User: The target is a DUF5333 domain-containing protein from unclassified Shimia, and the sequence may be only one domain of it.

Target: MKRLISAALLGSIVLAGGAGGASAKPSLREVEEIYEPLYWALVAFEIADACDSLEGRKLKGATDGWALVRKARSLGYSNEEIRAFLDSDEEKARMRARGDAYFKHKGASHENPETFCALGRAEMERNSQIGVYLRAK

Starting nanobody, the first baseline: QVQLVESGGGLVQAGGSLRLSCAASGITDDIIFMGWYRQAPGKERELVAGIDTFRPKIYYADSVKGRFTISRDNAKNTVYLQMNSLKPEDTAVYYCAAVLGTSTDPFYWGQGTQVTVSS

Computed backbone of the complex, before any changes:
């Protein structure tokens, strides 16, 4: 099962996709000001999905997701290039692997969903780039 | 100036129907998303239905699937929400939302139209 829950939300968070082409532009994977915020939002929504006592801030996710699309366009990426990046299975797998490593490092495991709740509450307490997307139910 | 103007809200009894309209004006580039959010008292604004021409795709919130239908008239930059089998839980202010491809803002919002469903 895909762990990128935001894929089901129209206008909330745009799914990762990627295209490495012969273009002079770097792949969006290499554009930190797009890739990093997208990654943190997706991690936050994964925590909310795994934890029954937390939920993701869906409007904030949508607002920030469309802002990232607009930023990519301002950097010269076409709608087709952005969509290809967001819909790429290779890029989704890459983000999933990075997310799984983060969860393992933090001691969160699907075998014990409460570990995701503890992680989410810790990120909220820090007001981190992940925690800003979370709230208690 | 980009403006979104909603119409069609009102008071209706449970089981009834309403049709919302949202007309966009002042559009200077492509609309890549247009749709409806709603906000009930004490709740956060949530997506109800949307048309994403970016992927493309039509989305509905789980709570409205099968009851609500979104459609778009591209020639008029207008989106419609047909709301059938209305429930008291659908009571909210309904906001039209749009995303333009080159705008400095992520969303344009309408002023909202009240929908009240009495039991």
């Amino acid at each position: 099962m895909k762990r990128l829950i935001s894929a089901a939300l129209l206008g909330s968070i745009v799914l990762a996709g990627g295209a490495g082409g012969a273009s002079a532009k770097p792949s969006l994977r290499e554009v930190e000001e797009i890739y990093e915020p997208l990654y943190w939002a997706l991690v936050a929504f994964e925590i909310a999905d795994a934890c029954d006592s937390l939920e993701g801030r869906k409007l904030k996710g949508a607002t920030d997701g469309w802002a990232l699309v607009r930023k990519a366009r301002s950097l010269g990426y076409s709608n087709e290039e952005i969509r290809a990046f967001l819909d790429s299975d290779e890029e989704k797998a890459r983000m999933r692997a990075r997310g799984d490593a983060y969860f393992k490092h933090k001691g969160a495991s699907h075998e014990n969903p409460e570990t995701f709740c503890a992680l989410g509450r810790a990120e909220m307490e820090r007001n981190s780039q992940i925690g800003v997307y979370l709230r208690a139910k | 100036q980009v403006q979104l103007v909603e119409s069609g809200g009102g008071l209706v009894q449970a089981g009834g129907s309403l049709r919302l309209s949202c007309a966009a004006s002042g559009i200077t580039d492509d609309i890549i998303f247009m749709g409806w959010y709603r906000q009930a008292p004490g709740k956060e604004r949530e997506l109800v239905a949307g048309i994403d021409t970016f992927r493309p795709k039509i989305y509905y919130a789980d709570s409205v699937k099968g009851r609500f239908t979104i459609s778009r008239d591209n020639a008029k930059n207008t989106v419609y929400l047909q709301m059938n089998s209305l429930k008291p839980e659908d009571t909210a202010v309904y906001y039209c939302a749009a995303v333009l491809g080159t705008s400095t803002d992520p969303f344009y919002w309408g002023q909202g139209t009240q929908v009240t469903v009495s039991s």

Both the structures and the shifts in binding discussed here are computed, not measured. Residues are counted sequentially along each chain, not by an antibody scheme. What does F107D, in CDR3, do?

Expert: The F107D mutant is predicted to diminish binding severely. In the baseline, the nanobody's Phe107 packs against the target's Ala62, Thr63 and Trp66. With Asp107, the model no longer settles on a clear arrangement of the two proteins. A likely reason is that a small, charged side chain is a poor substitute for an aromatic ring on a largely nonpolar patch. The baseline keeps Phe107.

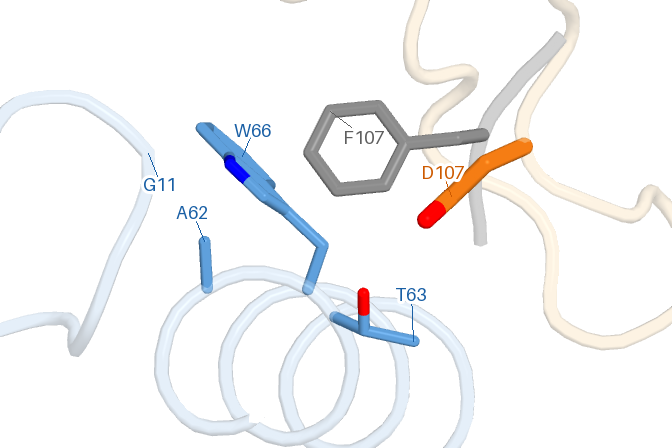
F107D with the old side chain in gray, the new one in orange and target residues Gly11, Ala62, Thr63 and Trp66 in blue, the mutant laid onto the baseline's pose. Only one of the repeated predictions is pictured each time, with dashes for its possible hydrogen bonds; only those that persist from model to model count as bonds in the text.

User: And G50W, at the start of CDR2?

Expert: This replacement, too, is predicted to diminish binding by a wide margin. Gly50 has no lasting contact with the target in the baseline, so no direct interaction is being removed. Trp50 nevertheless leaves the complex without a dependable predicted pose. Perhaps the large side chain is too bulky for this spot, though the contacts alone cannot show that. Gly50 stays.

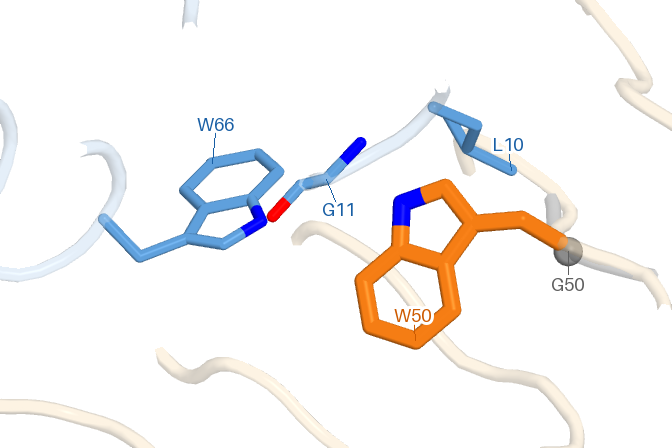
G50W laid onto the baseline's pose, with target residues Leu10, Gly11 and Trp66.

User: What about G101L, in the middle of CDR3?

Expert: Binding is predicted to diminish greatly in the G101L mutant. The nanobody's Gly101 makes only slight contact with the target's Arg73, and once Leu101 is in place the placement of the nanobody becomes uncertain. Losing so small a contact hardly accounts for so large a drop. The added bulk of leucine, which also offers nothing polar to an arginine, may be part of the answer. The baseline is unchanged.

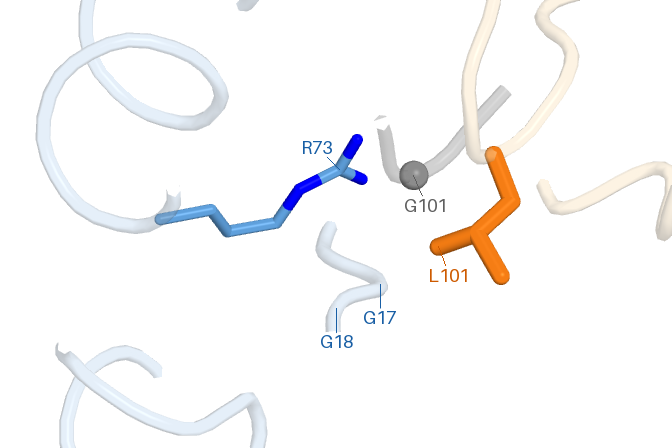
G101L in CDR3, with target residues Gly17, Gly18 and Arg73.

User: Next, D52F in CDR2. Does an aromatic side chain do well there?

Expert: No: D52F is predicted to diminish binding heavily. Asp52 of the nanobody only grazes the target's Trp66 in the baseline, yet with Phe52 the model cannot place the partners reliably. An aromatic residue near a tryptophan might look promising, but here it does not pay off. The contacts do not explain why, so the safe reading is simply that this position does not accept phenylalanine. Asp52 remains.

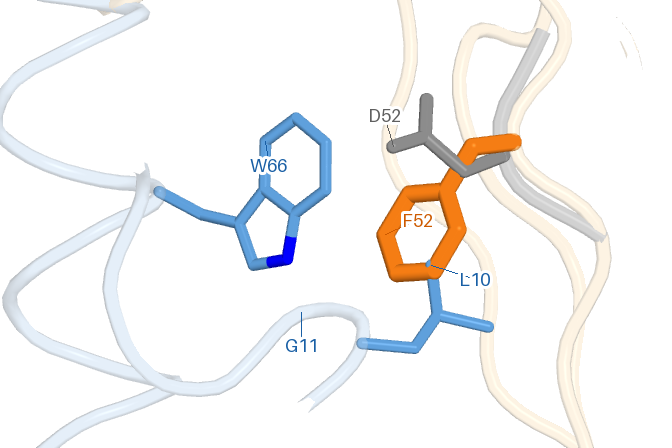
D52F laid onto the baseline's pose, with target residues Leu10, Gly11 and Trp66.

User: P106A shortens a side chain in CDR3, right beside Phe107. What happens?

Expert: The P106A mutant is predicted to boost binding clearly, and it becomes the new baseline. Its contacts do not reveal the cause. Pro106 packs on the target's Thr63, whereas Ala106 touches Thr63 and Arg70 only lightly. Elsewhere, the nanobody's Arg55 gives up its packing on the target's Val14. On paper the interface loses contact, so the gain may come from something a contact list does not capture.

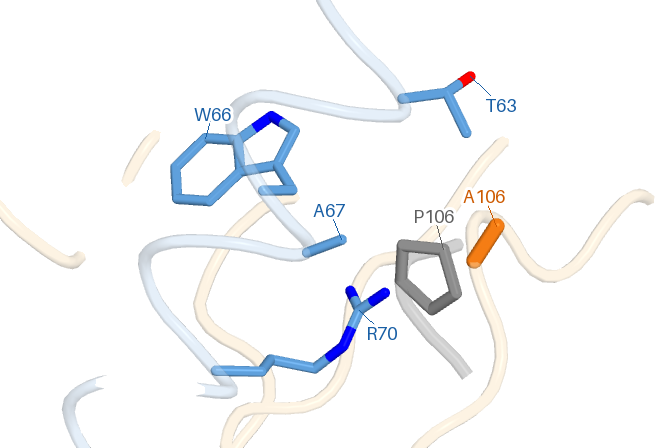
P106A in CDR3, with target residues Thr63, Trp66, Ala67 and Arg70.

User: With Ala106 in the baseline, what does F54S do in CDR2?

Expert: F54S is predicted to diminish binding drastically. In the baseline, the nanobody's Phe54 packs across the target's Trp66, Val69, Asn79, Ile82 and Arg83, and its backbone hydrogen-bonds to Arg83. No reliable pose survives with Ser54. The likely reason is size and polarity: serine is too small to cover the surface that phenylalanine fills, and it is less suited to the nonpolar residues there. Phe54 is retained.

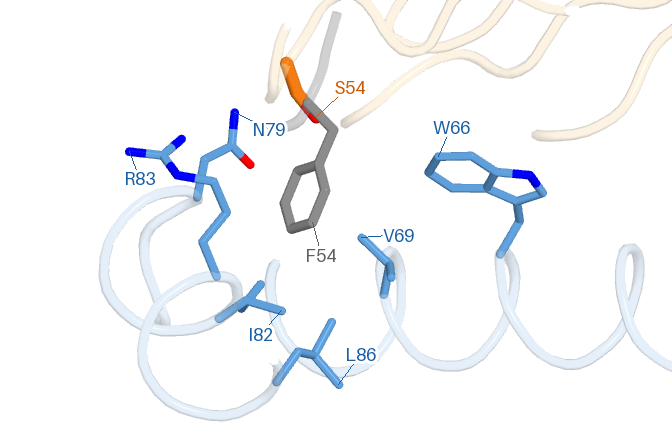
F54S laid onto the baseline's pose, with target residues Trp66, Val69, Asn79, Ile82, Arg83 and Leu86.

User: Back to position 101, this time with a charge: G101D?

Expert: Binding is predicted to stay about level, so the baseline keeps Gly101. There, the backbone of Gly101 hydrogen-bonds to the target's Arg73. Asp101 forms a salt bridge with that same arginine, but the nanobody's Asp30 loses the one it had. Arg55 also picks up packing on the target's Leu86. One salt bridge replacing another at Arg73 may be why the new charge brings no net benefit.

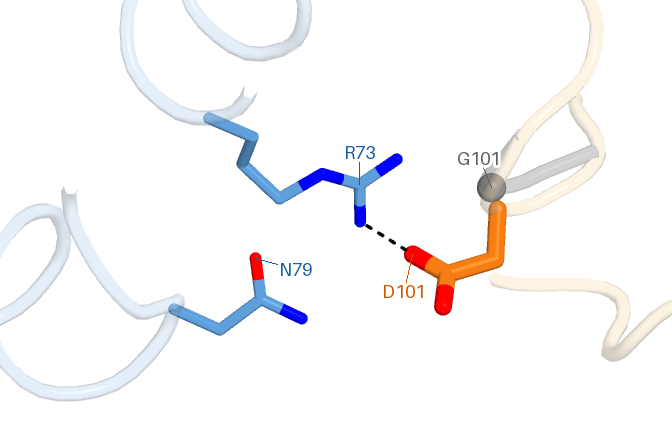
G101D with the baseline nanobody laid onto the mutant's pose, showing target residues Arg73 and Asn79.

User: How does I32G in CDR1 fare?

Expert: Very poorly: the I32G mutant is predicted to diminish binding by a large amount. Ile32 of the nanobody packs on the target's Trp66. Gly32 has no side chain to do so, and the predicted complex loses its definition. The missing contact with Trp66 is the probable reason. Ile32 stays in the baseline.

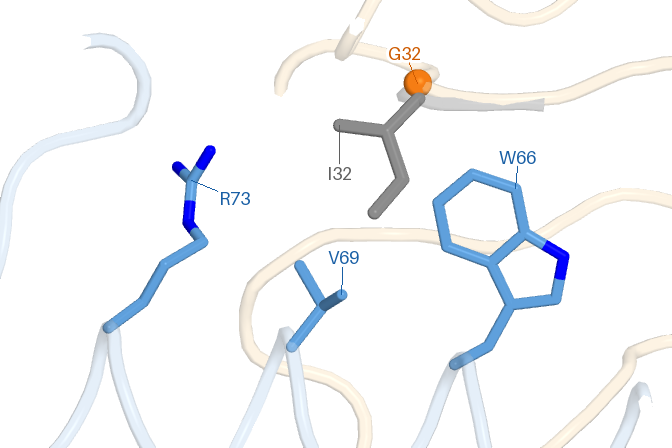
I32G laid onto the baseline's pose, with target residues Trp66, Val69 and Arg73.

User: Its neighbor next, then. What does F33Q do?

Expert: F33Q is predicted to diminish binding strongly. The nanobody's Phe33 is another residue that packs on the target's Trp66, and replacing it with Gln33 leaves no pose the model can support. Glutamine is polar and has no aromatic ring, which probably makes it a weak partner for tryptophan. The baseline holds on to Phe33.

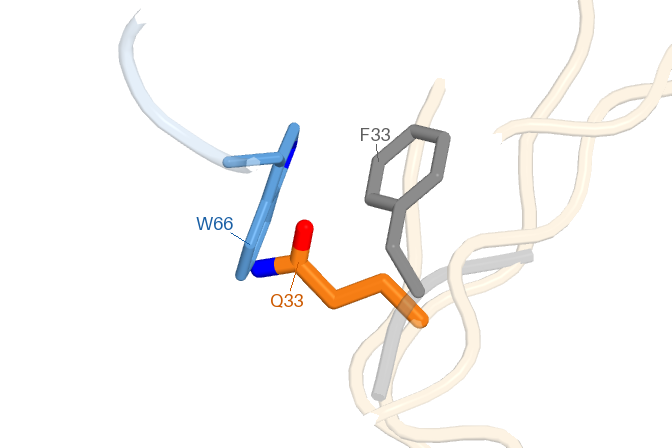
F33Q laid onto the baseline's pose, with target residue Trp66.

User: D105E keeps the charge but lengthens the side chain in CDR3. Does that matter?

Expert: Hardly: predicted binding is essentially unchanged. The backbone of residue 105 hydrogen-bonds to the target's Arg70 with either Asp105 or Glu105, which fits the flat result, since the replacement preserves both that contact and the negative charge. The backbone hydrogen bond from Gly101 to the target's Arg73 does disappear, at no evident cost. With no gain to carry forward, Asp105 remains.

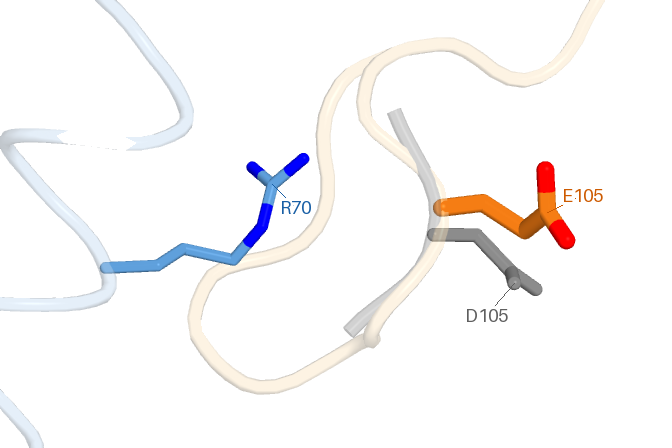
D105E with the baseline nanobody laid onto the mutant's pose, showing target residue Arg70.

User: V99A is a small trim near the start of CDR3. What is its effect?

Expert: Small as the change is, V99A is predicted to diminish binding severely. Val99 packs on the target's Trp66 in the baseline, while the Ala99 mutant yields no well-defined complex. Alanine is nonpolar like valine but smaller, so the lost bulk against the tryptophan is a reasonable suspect. Val99 is kept.

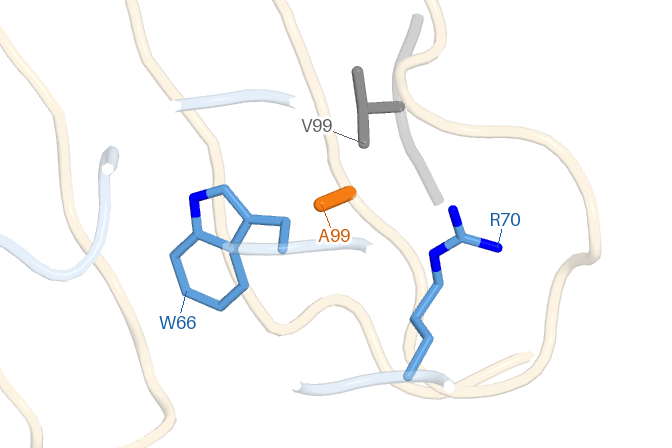
V99A in CDR3, with target residues Trp66 and Arg70.

User: Position 32 again, now with an acid: I32D?

Expert: I32D is predicted to boost binding clearly, and it joins P106A in the new baseline. Asp32 still packs on the target's Trp66, as Ile32 does, and adds a salt bridge with the target's Arg73. The nanobody's Asp30 gives up its own salt bridge with Arg73, so the charge contact moves rather than doubles. A negative charge well placed for Arg73, with the Trp66 contact preserved, is the likely source of the gain.

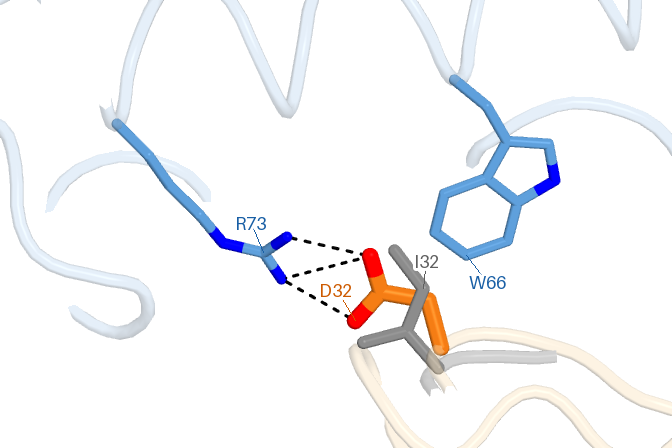
I32D with the previous baseline's nanobody laid onto the mutant's pose, showing target residues Trp66 and Arg73.

User: On this baseline, can a nonpolar but non-aromatic residue serve at position 33, as in F33L?

Expert: Only in part: the F33L mutant is predicted to diminish binding, though less drastically than F33Q did. Leu33 still packs on the target's Trp66. Phe54 and Arg55 of the nanobody both gain packing on the target's Ile13, and the Arg55 side chain hydrogen-bonds to that residue's backbone. Against this, the backbone hydrogen bond from Asp105 to the target's Arg70 is lost. The missing aromatic ring probably weakens the match to Trp66. Phe33 stays.

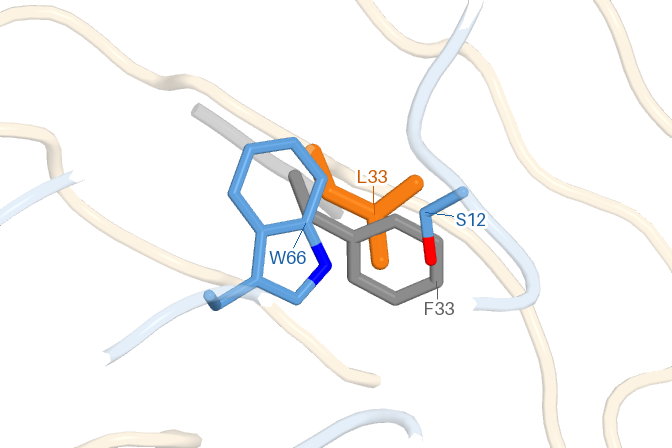
F33L in CDR1, with target residues Ser12 and Trp66.

User: K57L in CDR2 swaps a positive charge for a nonpolar side chain. What follows?

Expert: Binding is predicted to diminish greatly. The contacts offer no explanation, because neither Lys57 in the baseline nor Leu57 in the mutant holds any lasting contact with the target. All that can be said is that this position is sensitive to leucine despite standing apart from the listed interface. Lys57 is retained.

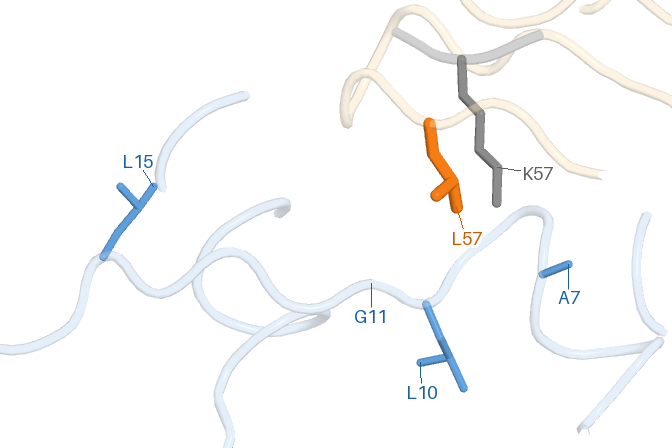
K57L in CDR2, with target residues Ala7, Leu10, Gly11 and Leu15.

User: Y59F removes just a hydroxyl at the end of CDR2. Is it missed?

Expert: Apparently not, as predicted binding holds steady. Tyr59 packs on the target's Ser12, while Phe59 makes only light contact with the target's Gly11. The nanobody's Arg55 gains packing on Ile13 of the target. The aromatic ring is common to both residues, so the hydroxyl seems to add little here. The baseline keeps Tyr59.

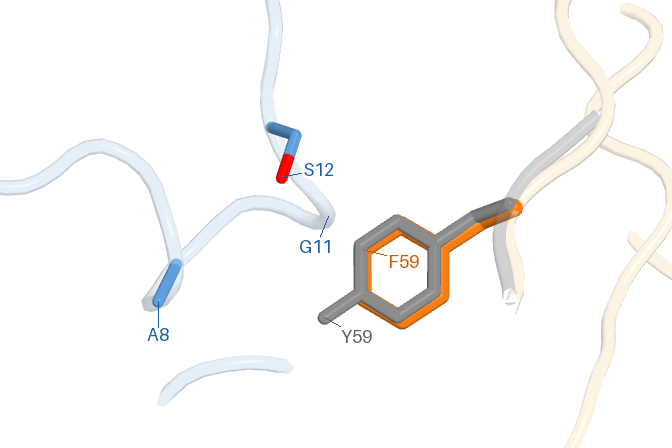
Y59F in CDR2, with target residues Ala8, Gly11 and Ser12.

User: Arg55 keeps appearing in these answers. What if it is replaced, as in R55T?

Expert: Predicted binding barely moves. In the baseline, Arg55 forms a salt bridge with the target's Asp87; Thr55 has no charge to do this and just brushes the target's Arg83. The level result suggests that this salt bridge contributes little overall. Arg55's contacts also shift from one mutant to another, which fits a minor role. It remains in the baseline, since threonine is no improvement.

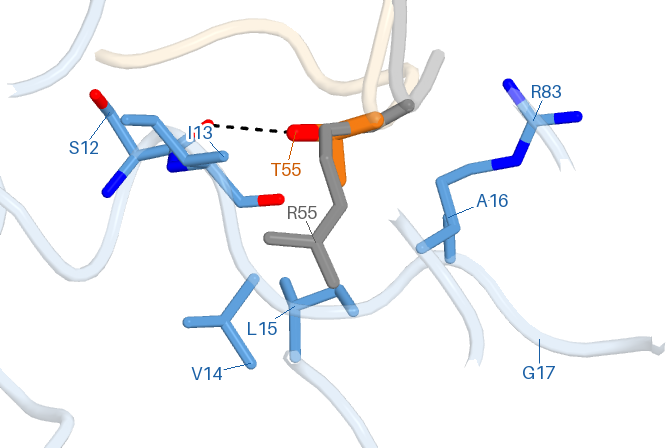
R55T in CDR2, with target residues Ser12, Ile13, Val14, Leu15, Ala16, Gly17 and Arg83.

User: And T104K, in CDR3?

Expert: No real change in binding is predicted. Thr104 lightly touches the target's Arg70, and Lys104 has no steady contact with the target at all. The neighboring Asp105 also loses its backbone hydrogen bond to Arg70. A positive lysine has no obvious attraction to a nearby arginine, which may be why it earns nothing. Thr104 stays.

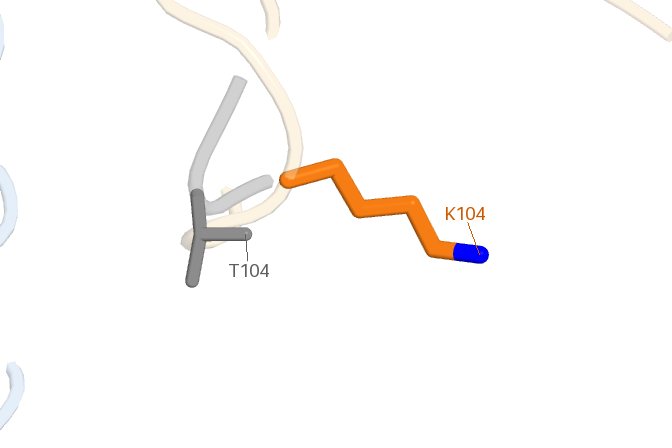
T104K in CDR3, where no target residue lies close enough to be drawn.

User: Would a long, flexible, nonpolar side chain do at position 54, as in F54M?

Expert: Not as well as phenylalanine: F54M is predicted to diminish binding, though less severely than F54S. Met54 keeps its packing on the target's Val69 and Asn79 and its backbone hydrogen bond to Arg83. It loses the packing on Trp66, Ile82 and Arg83. The nanobody's Glu44 gains a side-chain hydrogen bond to the backbone of the target's Leu59, which does not make up the difference. Methionine's narrower coverage is the likely reason. Phe54 stays in the baseline.

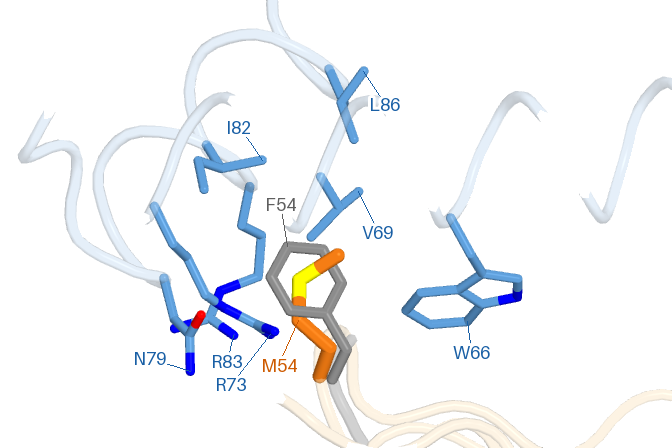
F54M in CDR2, with target residues Trp66, Val69, Arg73, Asn79, Ile82, Arg83 and Leu86.

User: Which design is best overall, and how does it compare with the start?

Expert: The best is the baseline carrying P106A/I32D, predicted to boost binding greatly over the starting nanobody.

Best design: QVQLVESGGGLVQAGGSLRLSCAASGITDDIDFMGWYRQAPGKERELVAGIDTFRPKIYYADSVKGRFTISRDNAKNTVYLQMNSLKPEDTAVYYCAAVLGTSTDAFYWGQGTQVTVSS

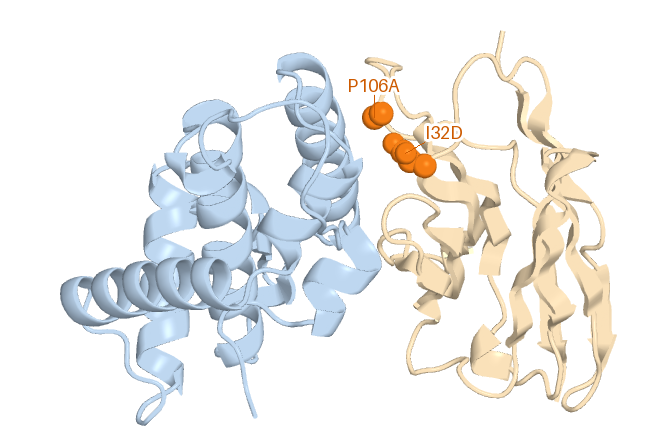
The whole complex of the P106A/I32D nanobody in pale orange and the target in pale blue, with the side chains that differ from the start as orange spheres.

User: So what does this target want from a binder?

Expert: Above all, the predictions favor a nonpolar, largely aromatic surface gathered around the target's Trp66. Phe33, Phe54, Val99 and Phe107 of the nanobody all pack there, and every replacement tried at these positions is predicted to diminish binding. Positions 33 and 54 favor phenylalanine: leucine at 33 and methionine at 54 fall short, while glutamine and serine fare far worse. Position 99 needs more bulk than alanine, and position 107 should not carry aspartate.

The second theme is negative charge near the target's Arg73. At position 32, aspartate is favored over isoleucine, and glycine is strongly disfavored. More acid is not automatically better, however, since aspartate at 101 leaves predicted binding level. That position accepts glycine or aspartate but not leucine.

Alanine is favored over proline at 106, for reasons the contacts leave open. Gly50, Asp52 and Lys57 are best left alone, at least as far as tryptophan, phenylalanine and leucine, respectively, are concerned, even though they touch the target little or not at all. Positions 55, 59, 104 and 105 look more forgiving, each having tolerated the one replacement tried.

In the framework, Tyr37 and Trp109 pack on the target's Leu59, and Glu44 forms a salt bridge with its Arg135. None of the three has been varied here, so their importance remains an open question.